# Editing a nanobody against UPF0235 protein OMAG_001070

The target, UPF0235 protein OMAG_001070 from Candidatus Omnitrophota: MRIEIKVIPKSSRVLVSEENGILKVYVRDAPDKGKANKSVIELIAEKYNVSKNKVKIIRGETSRNKILEIEL

The starting nanobody: QVQLQESGGGLVQAGGSLRLSCAASGRTRSIQIMGWFRQAPGKEREFVAAISWFFGSTKYVDSVKGRFTISRDNSKNTVYLEMNSLKPEDTAVYYCGALEFHNPLWDRPEKYDYWGQGTQVTVSS

The site spans target strand residues Met1 to Glu4, Val16, Glu18, Ile22, Leu23 and Ile67, a helical patch around Lys47, and nearby loops. All three binder loops, CDR1 to CDR3, reach it. Numbering runs sequentially along each chain, without an antibody scheme.

Every structure and every change in binding here is computed, and none has been measured. Each trial edits the running best and is compared with it.

## Trial 1: F55H

Problem: Binder Phe55, in CDR2, packs against target Val16, Glu18, Leu23 and Lys47. What does histidine do here?

Solution: Predicted affinity falls, and the variant has no reliable pose. A smaller, polar ring probably suits the greasy valine and leucine less well.

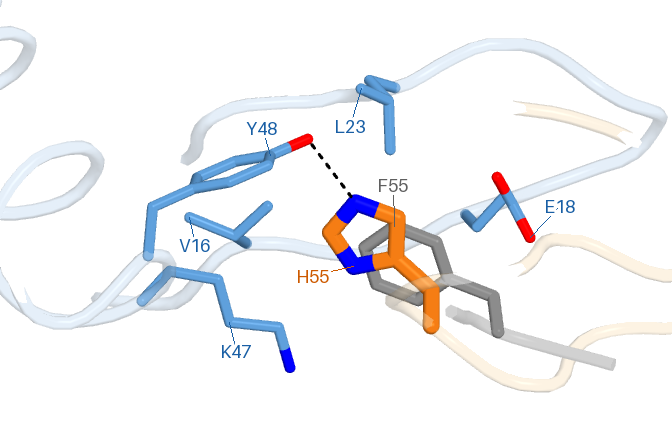
F55H beside target Val16, Glu18, Leu23, Lys47 and Tyr48, with the old side chain gray, the new one orange and target residues blue. Each close-up shows one of several predicted models, with close polar atoms joined by dashes; the text counts only contacts that most of the models share.

## Trial 2: F101V/L105S

Problem: In CDR3, Phe101 lies against target Arg2, Ile3, Glu4 and Ile67, while Leu105 has no lasting contact. How do valine and serine compare?

Solution: The pair gives a predicted loss, with no dependable pose. Valine may cover too little of the strand, but serine could also contribute.

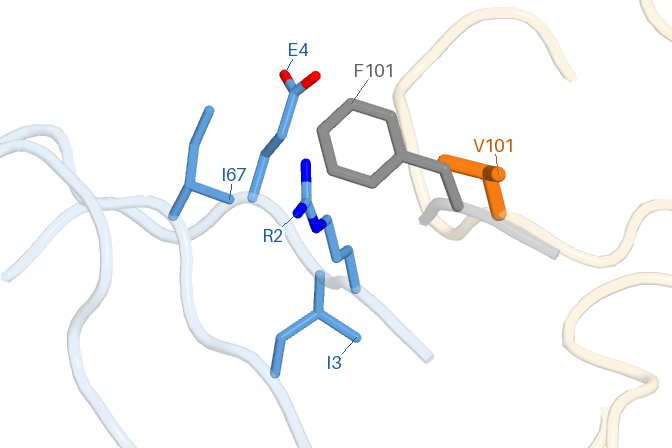
F101V with target Arg2, Ile3, Glu4 and Ile67.

## Trial 3: F55L/H102N

Problem: Phe55 covers the target's Val16 and Leu23 patch. CDR3's His102 forms backbone hydrogen bonds with target Arg2 and Glu4, packs against Ile3, Glu18 and Leu23, and hydrogen-bonds to Glu18. What follows from replacing both rings?

Solution: Predicted affinity decreases sharply, and the pose is uncertain. Both replacements are smaller and may leave target Leu23 poorly covered, though their effects cannot be separated.

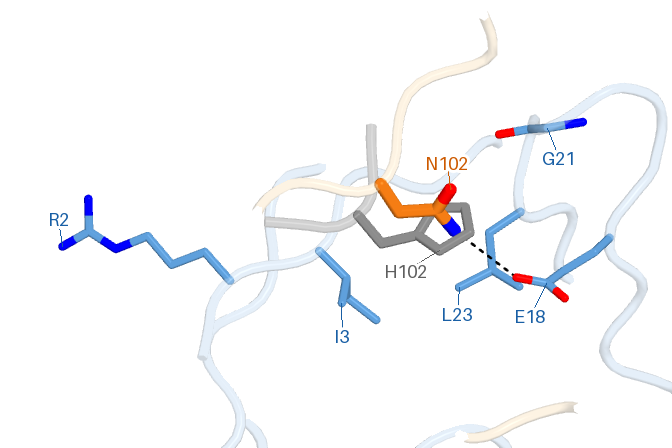
H102N with target Arg2, Ile3, Glu18, Gly21 and Leu23.

## Trial 4: F54Y

Problem: CDR2's Phe54 has no consistent target contact. What does adding a hydroxyl do?

Solution: Predicted affinity rises, and F54Y enters the running best. Tyr54 packs against target Tyr48, as binder Phe55 now does too, and Ser57 gains a backbone hydrogen bond to target Glu18. The longer, polar-tipped ring may seat CDR2 more snugly by the helix.

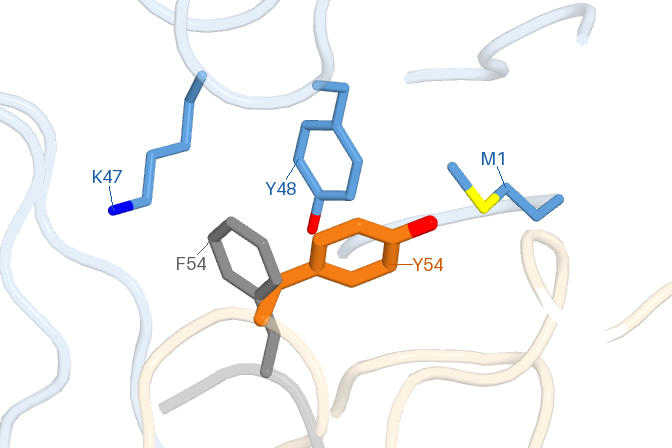
F54Y with target Met1, Lys47 and Tyr48.

## Trial 5: S30R/I33T

Problem: In CDR1, Ser30 only grazes target Met1 and Leu72, and Ile33 makes no regular contact. How do arginine and threonine fare?

Solution: The result is a large predicted loss, without a trustworthy pose. The sparse contacts do not explain it; crowding by arginine or a change in loop shape is possible.

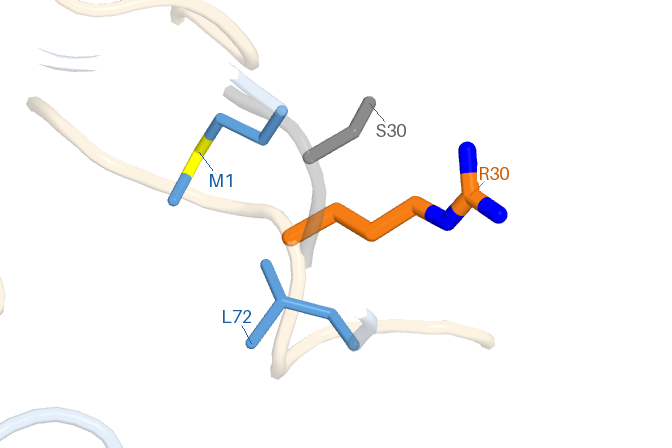
S30R with target Met1 and Leu72.

## Trial 6: R29M/Q32D

Problem: CDR1's Arg29 hydrogen-bonds to the backbone of target Tyr48 and rests on Leu72. Gln32 packs against target Met1 and Tyr48, hydrogen-bonding to the latter. What happens with methionine and aspartate?

Solution: Predicted affinity falls steeply, and no pose is convincing. Methionine lacks arginine's hydrogen-bond donors, while aspartate is shorter than glutamine and charged. Either could loosen the hold on target Tyr48.

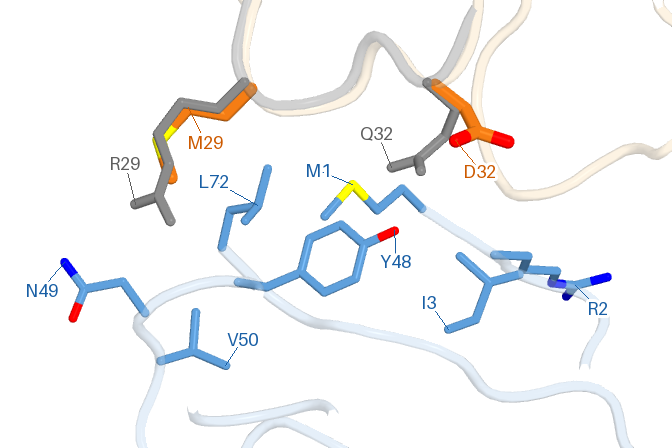
R29M/Q32D laid onto the earlier design's pose, with target Met1, Tyr48, Asn49 and Leu72 among the residues drawn.

## Trial 7: E100Q/P104Q

Problem: In CDR3, Glu100 brushes target Met1 and Arg2, and Pro104 packs against Ile22. What do two glutamines do?

Solution: Predicted affinity increases greatly, and both edits join F54Y in the running best. Gln100 forms a backbone-to-backbone hydrogen bond with target Arg2. Gln104 keeps the Ile22 contact and hydrogen-bonds to the Gly21 backbone. Binder His102 and Trp106 stop packing against target Glu18. The new bonds plausibly fasten CDR3 at two points, but neither edit can take sole credit.

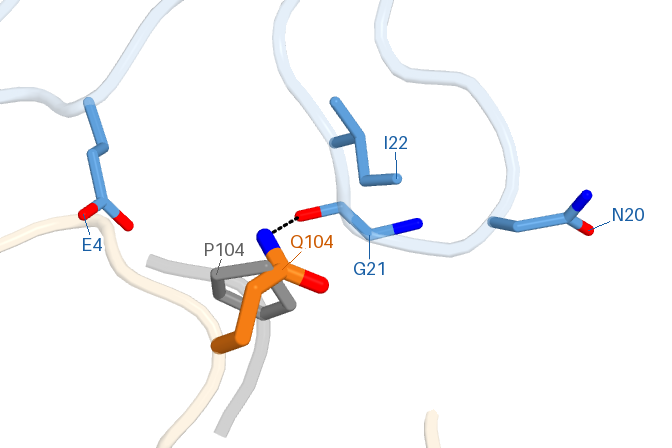
P104Q with target Glu4, Asn20, Gly21 and Ile22.

## Trial 8: N103K

Problem: CDR3's Asn103 lightly touches target Glu4 and Gly21. What is the effect of lysine?

Solution: Predicted affinity decreases. Lys103 packs against target Glu4 without forming a salt bridge, and binder Trp106 returns to target Glu18. The contacts give no clear reason, though asparagine may support the loop's shape better.

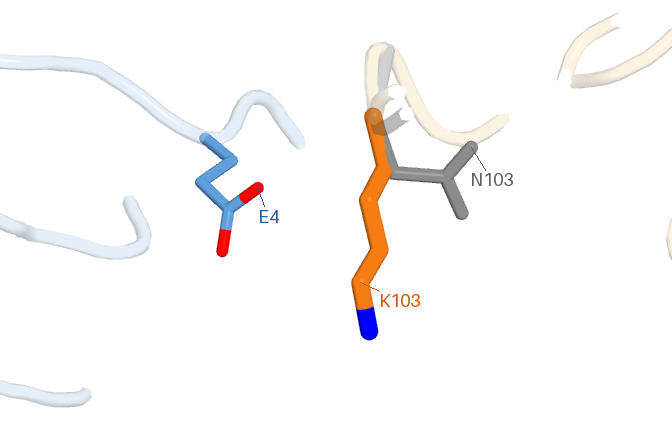
N103K with target Glu4.

## Trial 9: F101W

Problem: Binder Phe101 spans target Arg2, Ile3, Glu4 and Ile67. How does a larger aromatic compare?

Solution: This is a predicted loss. Trp101 packs against target Arg2 and Glu4 and hydrogen-bonds to Glu4, but leaves both isoleucines. The new bond apparently does not repay the lost hydrophobic packing.

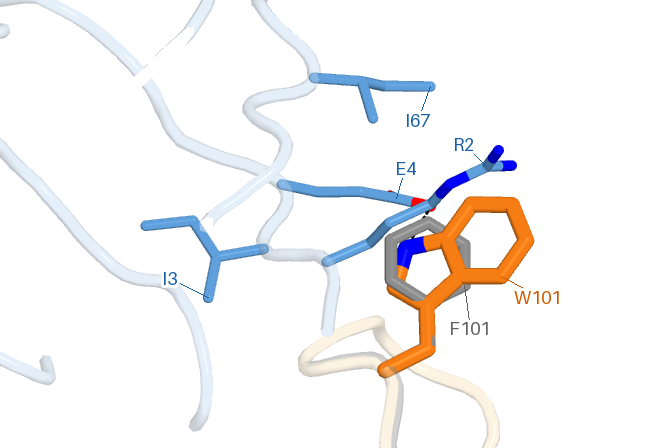
F101W with target Arg2, Ile3, Glu4 and Ile67.

## Trial 10: F101I

Problem: Binder Phe101 lays its ring across target Arg2 to Glu4 and Ile67. What happens with a branched aliphatic side chain?

Solution: Predicted affinity falls a long way. Ile101 only skims target Arg2, and binder Gln100 loses its backbone bond there, while Trp106 regains target Glu18. Hydrophobicity alone seems insufficient without the ring's reach and flat face.

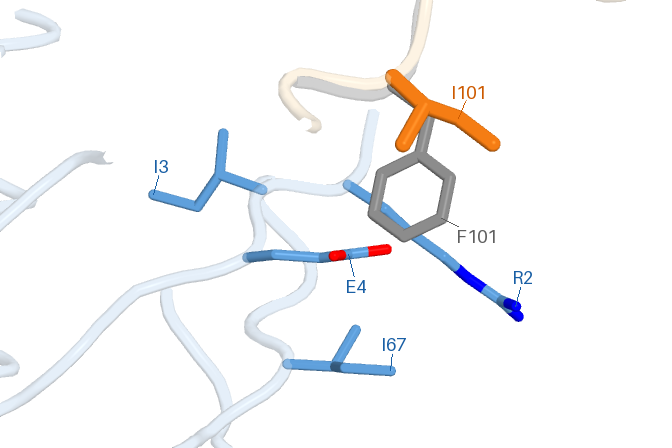
F101I with target Arg2, Ile3, Glu4 and Ile67.

## Trial 11: S57K/Q104L

Problem: CDR2's Ser57 packs against target Glu18 and bonds to it through both backbone and side chain. Binder Gln104 bonds to the target Gly21 backbone and contacts Ile22. How do lysine and leucine fare?

Solution: A large predicted loss follows. Lys57 merely packs against target Glu18, and Leu104 against Gly21 and Ile22. Binder His102 and Trp106 regain packing on target Glu18, with Trp106 leaving Gly21. Hydrogen bonds vanish at both edited positions, and either loss may be responsible.

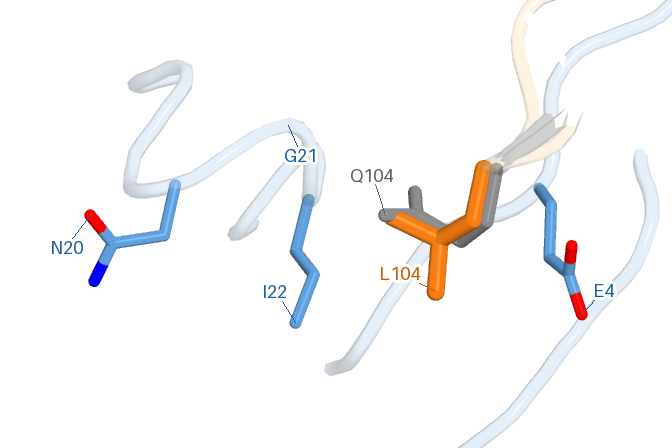
Q104L with target Glu4, Asn20, Gly21 and Ile22.

## Trial 12: Y54F/Q104P

Problem: Binder Tyr54 now packs against target Met1 and Tyr48, while Gln104 engages Gly21 and Ile22. What happens when both revert and Gln100 stays?

Solution: Predicted affinity decreases markedly. Phe54 keeps only target Tyr48, and Pro104 only Ile22. Binder Gln32 stops packing on target Tyr48, and Ser57 and Gln100 lose their backbone bonds, although His102 and Trp106 pack against target Glu18 again. Gln100's bond thus appears to depend on the surrounding fit.

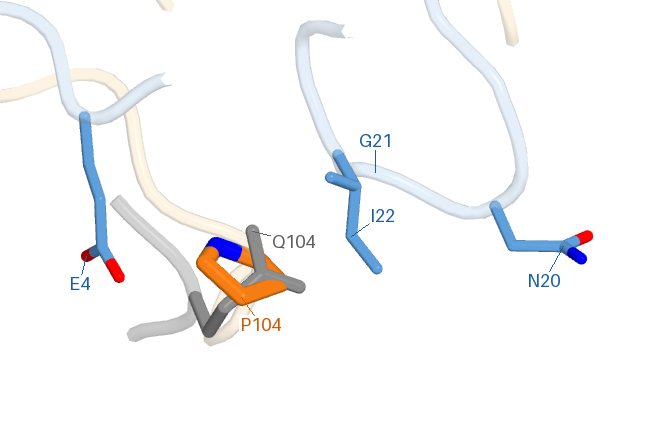
Q104P with target Glu4, Asn20, Gly21 and Ile22.

## Trial 13: Y54Q

Problem: Binder Tyr54 sits against target Met1 and Tyr48. What does a polar side chain without a ring do?

Solution: Predicted affinity falls. Gln54 just grazes target Lys47, and binder Gln32 loses its packing on target Tyr48. Polarity alone probably cannot replace the ring's surface.

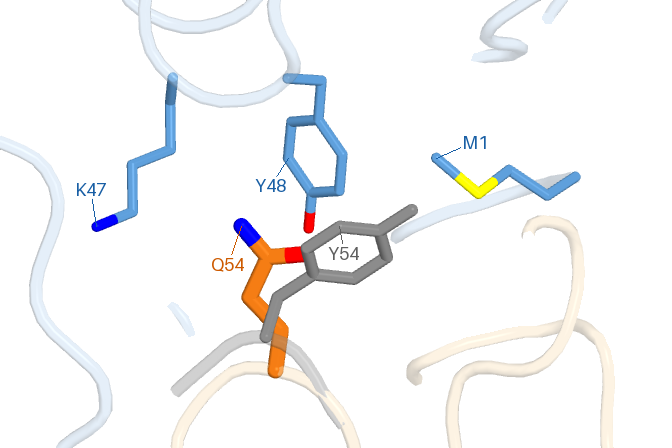
Y54Q with target Met1, Lys47 and Tyr48.

## Trial 14: H102W

Problem: Binder His102 pairs its backbone with target Arg2 and Glu4, packs against Ile3 and Leu23, and hydrogen-bonds to Glu18. How does tryptophan compare?

Solution: The predicted loss is large, and no reliable pose emerges. Histidine seems to match this spot in both size and polarity, and the bulkier indole may disrupt the backbone pairing.

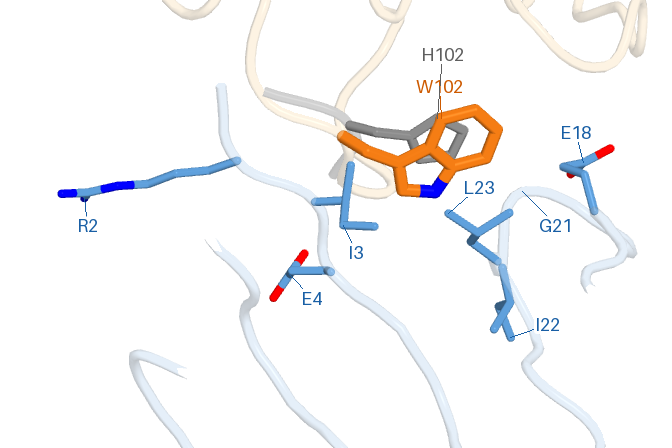
H102W with target residues including Arg2, Ile3, Glu4, Glu18 and Leu23.

## Trial 15: Q32W

Problem: Binder Gln32 touches target Met1 and Tyr48 and hydrogen-bonds to Tyr48. What does tryptophan do here?

Solution: Predicted affinity decreases steeply, leaving the pose in doubt. A rigid double ring probably cannot fit and bond as the slender amide does.

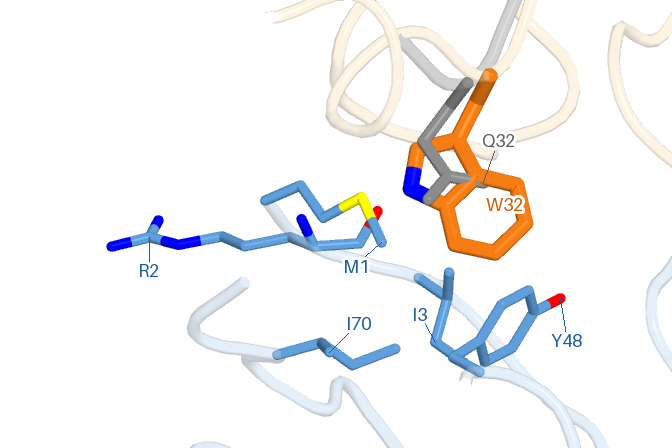
Q32W with target Met1, Arg2, Ile3, Tyr48 and Ile70.

## Trial 16: F101V

Problem: Binder Phe101 contacts target Arg2, Ile3, Glu4 and Ile67. What does valine do as a single edit?

Solution: Predicted affinity falls sharply. Like isoleucine, Val101 only brushes target Arg2; binder Gln100 loses its backbone bond and Trp106 regains target Glu18. Short, branched side chains seem unable to span this surface.

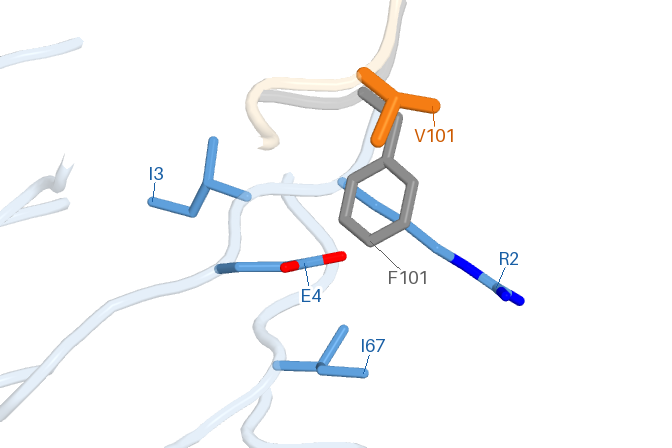
F101V with target Arg2, Ile3, Glu4 and Ile67.

## Trial 17: Y54I

Problem: Binder Tyr54 reaches both target Met1 and Tyr48. How does isoleucine fare?

Solution: It brings a large predicted loss. Ile54 retains target Tyr48 but misses Met1. Binder Gln32 stops packing on target Tyr48, while His102 and Trp106 regain target Glu18. Glutamine costs less and phenylalanine also trails tyrosine, so the position may reward a ring and a polar tip together.

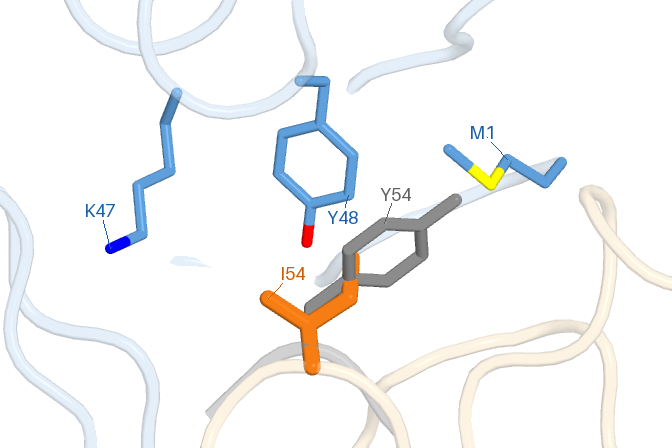
Y54I with target Met1, Lys47 and Tyr48.

## Trial 18: W106A

Problem: CDR3's Trp106 packs only against target Gly21. What follows from trimming it to alanine?

Solution: Predicted affinity decreases greatly, with no dependable pose. Glycine leaves its backbone open to a flat ring, which alanine cannot supply. The tryptophan may also brace CDR3 itself.

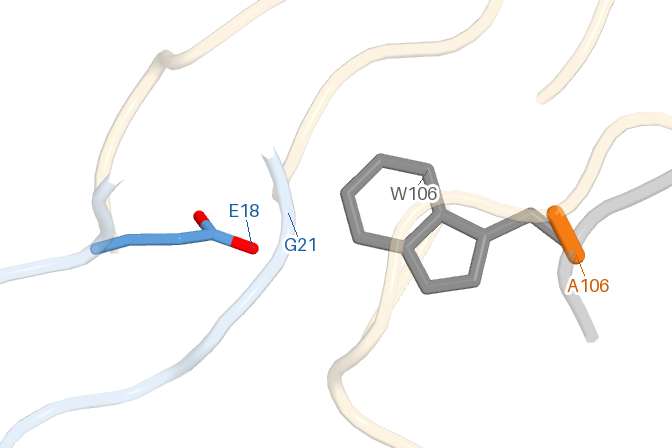
W106A with target Glu18 and Gly21.

## Trial 19: R29K/F101D

Problem: Binder Arg29 now hydrogen-bonds to the backbones of target Tyr48 and Asn49 and rests on Leu72. Phe101 covers target Arg2 to Glu4 and Ile67. What do lysine and aspartate do?

Solution: Predicted affinity falls heavily, and the pose is unresolved. Lysine lacks arginine's forked donor group, and aspartate replaces a ring with a negative charge near target Glu4. Their separate shares are unknown.

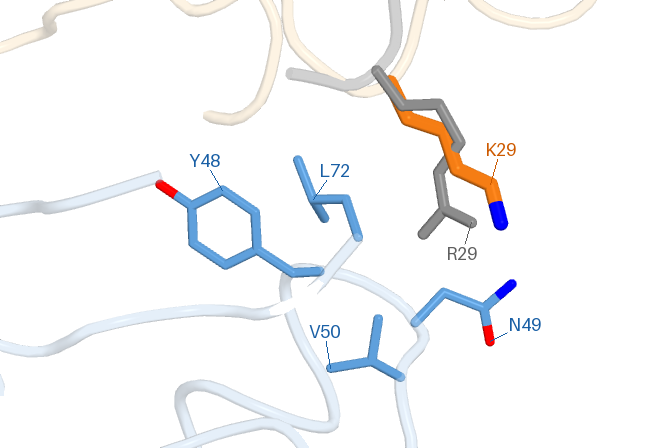
R29K with target Tyr48, Asn49, Val50 and Leu72.

## The final design

The overall best comes from trial 7 and carries F54Y/E100Q/P104Q. It shows a large predicted gain over the start, and its interface is modelled with confidence.

Its sequence: QVQLQESGGGLVQAGGSLRLSCAASGRTRSIQIMGWFRQAPGKEREFVAAISWYFGSTKYVDSVKGRFTISRDNSKNTVYLEMNSLKPEDTAVYYCGALQFHNQLWDRPEKYDYWGQGTQVTVSS

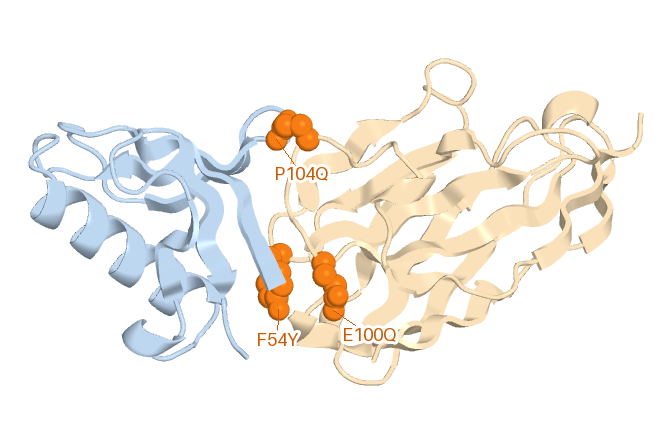
The final complex, with the target pale blue, the binder pale orange and side chains that differ from the start as orange spheres.

## What this target wants from a binder

The predictions favor a CDR3 that pairs its backbone with target Arg2 and Glu4 through positions 100 and 102. Between them, Phe101 supplies a ring sized to reach target Ile3 and Ile67, and His102 offers a compact polar ring for target Glu18 and Leu23. Glutamines at 100 and 104 are favored as a pair, with Gln104 bonding to the target Gly21 backbone and Trp106 lying against the same glycine.

In CDR2, the predictions favor Tyr54 against target Met1 and Tyr48, Phe55 over target Val16 and Leu23, and the small hydroxyls of Ser52 and Ser57 at target Glu18, though Ser52 is untested. In CDR1, Arg29 and Gln32 provide long polar side chains that bond around target Tyr48.

The predictions weigh against shrinking the interface aromatics, putting tryptophan at 32, 101 or 102, and trading hydrogen bonds for packing alone. Placing lysine beside a target glutamate brings no predicted gain in either trial that includes it.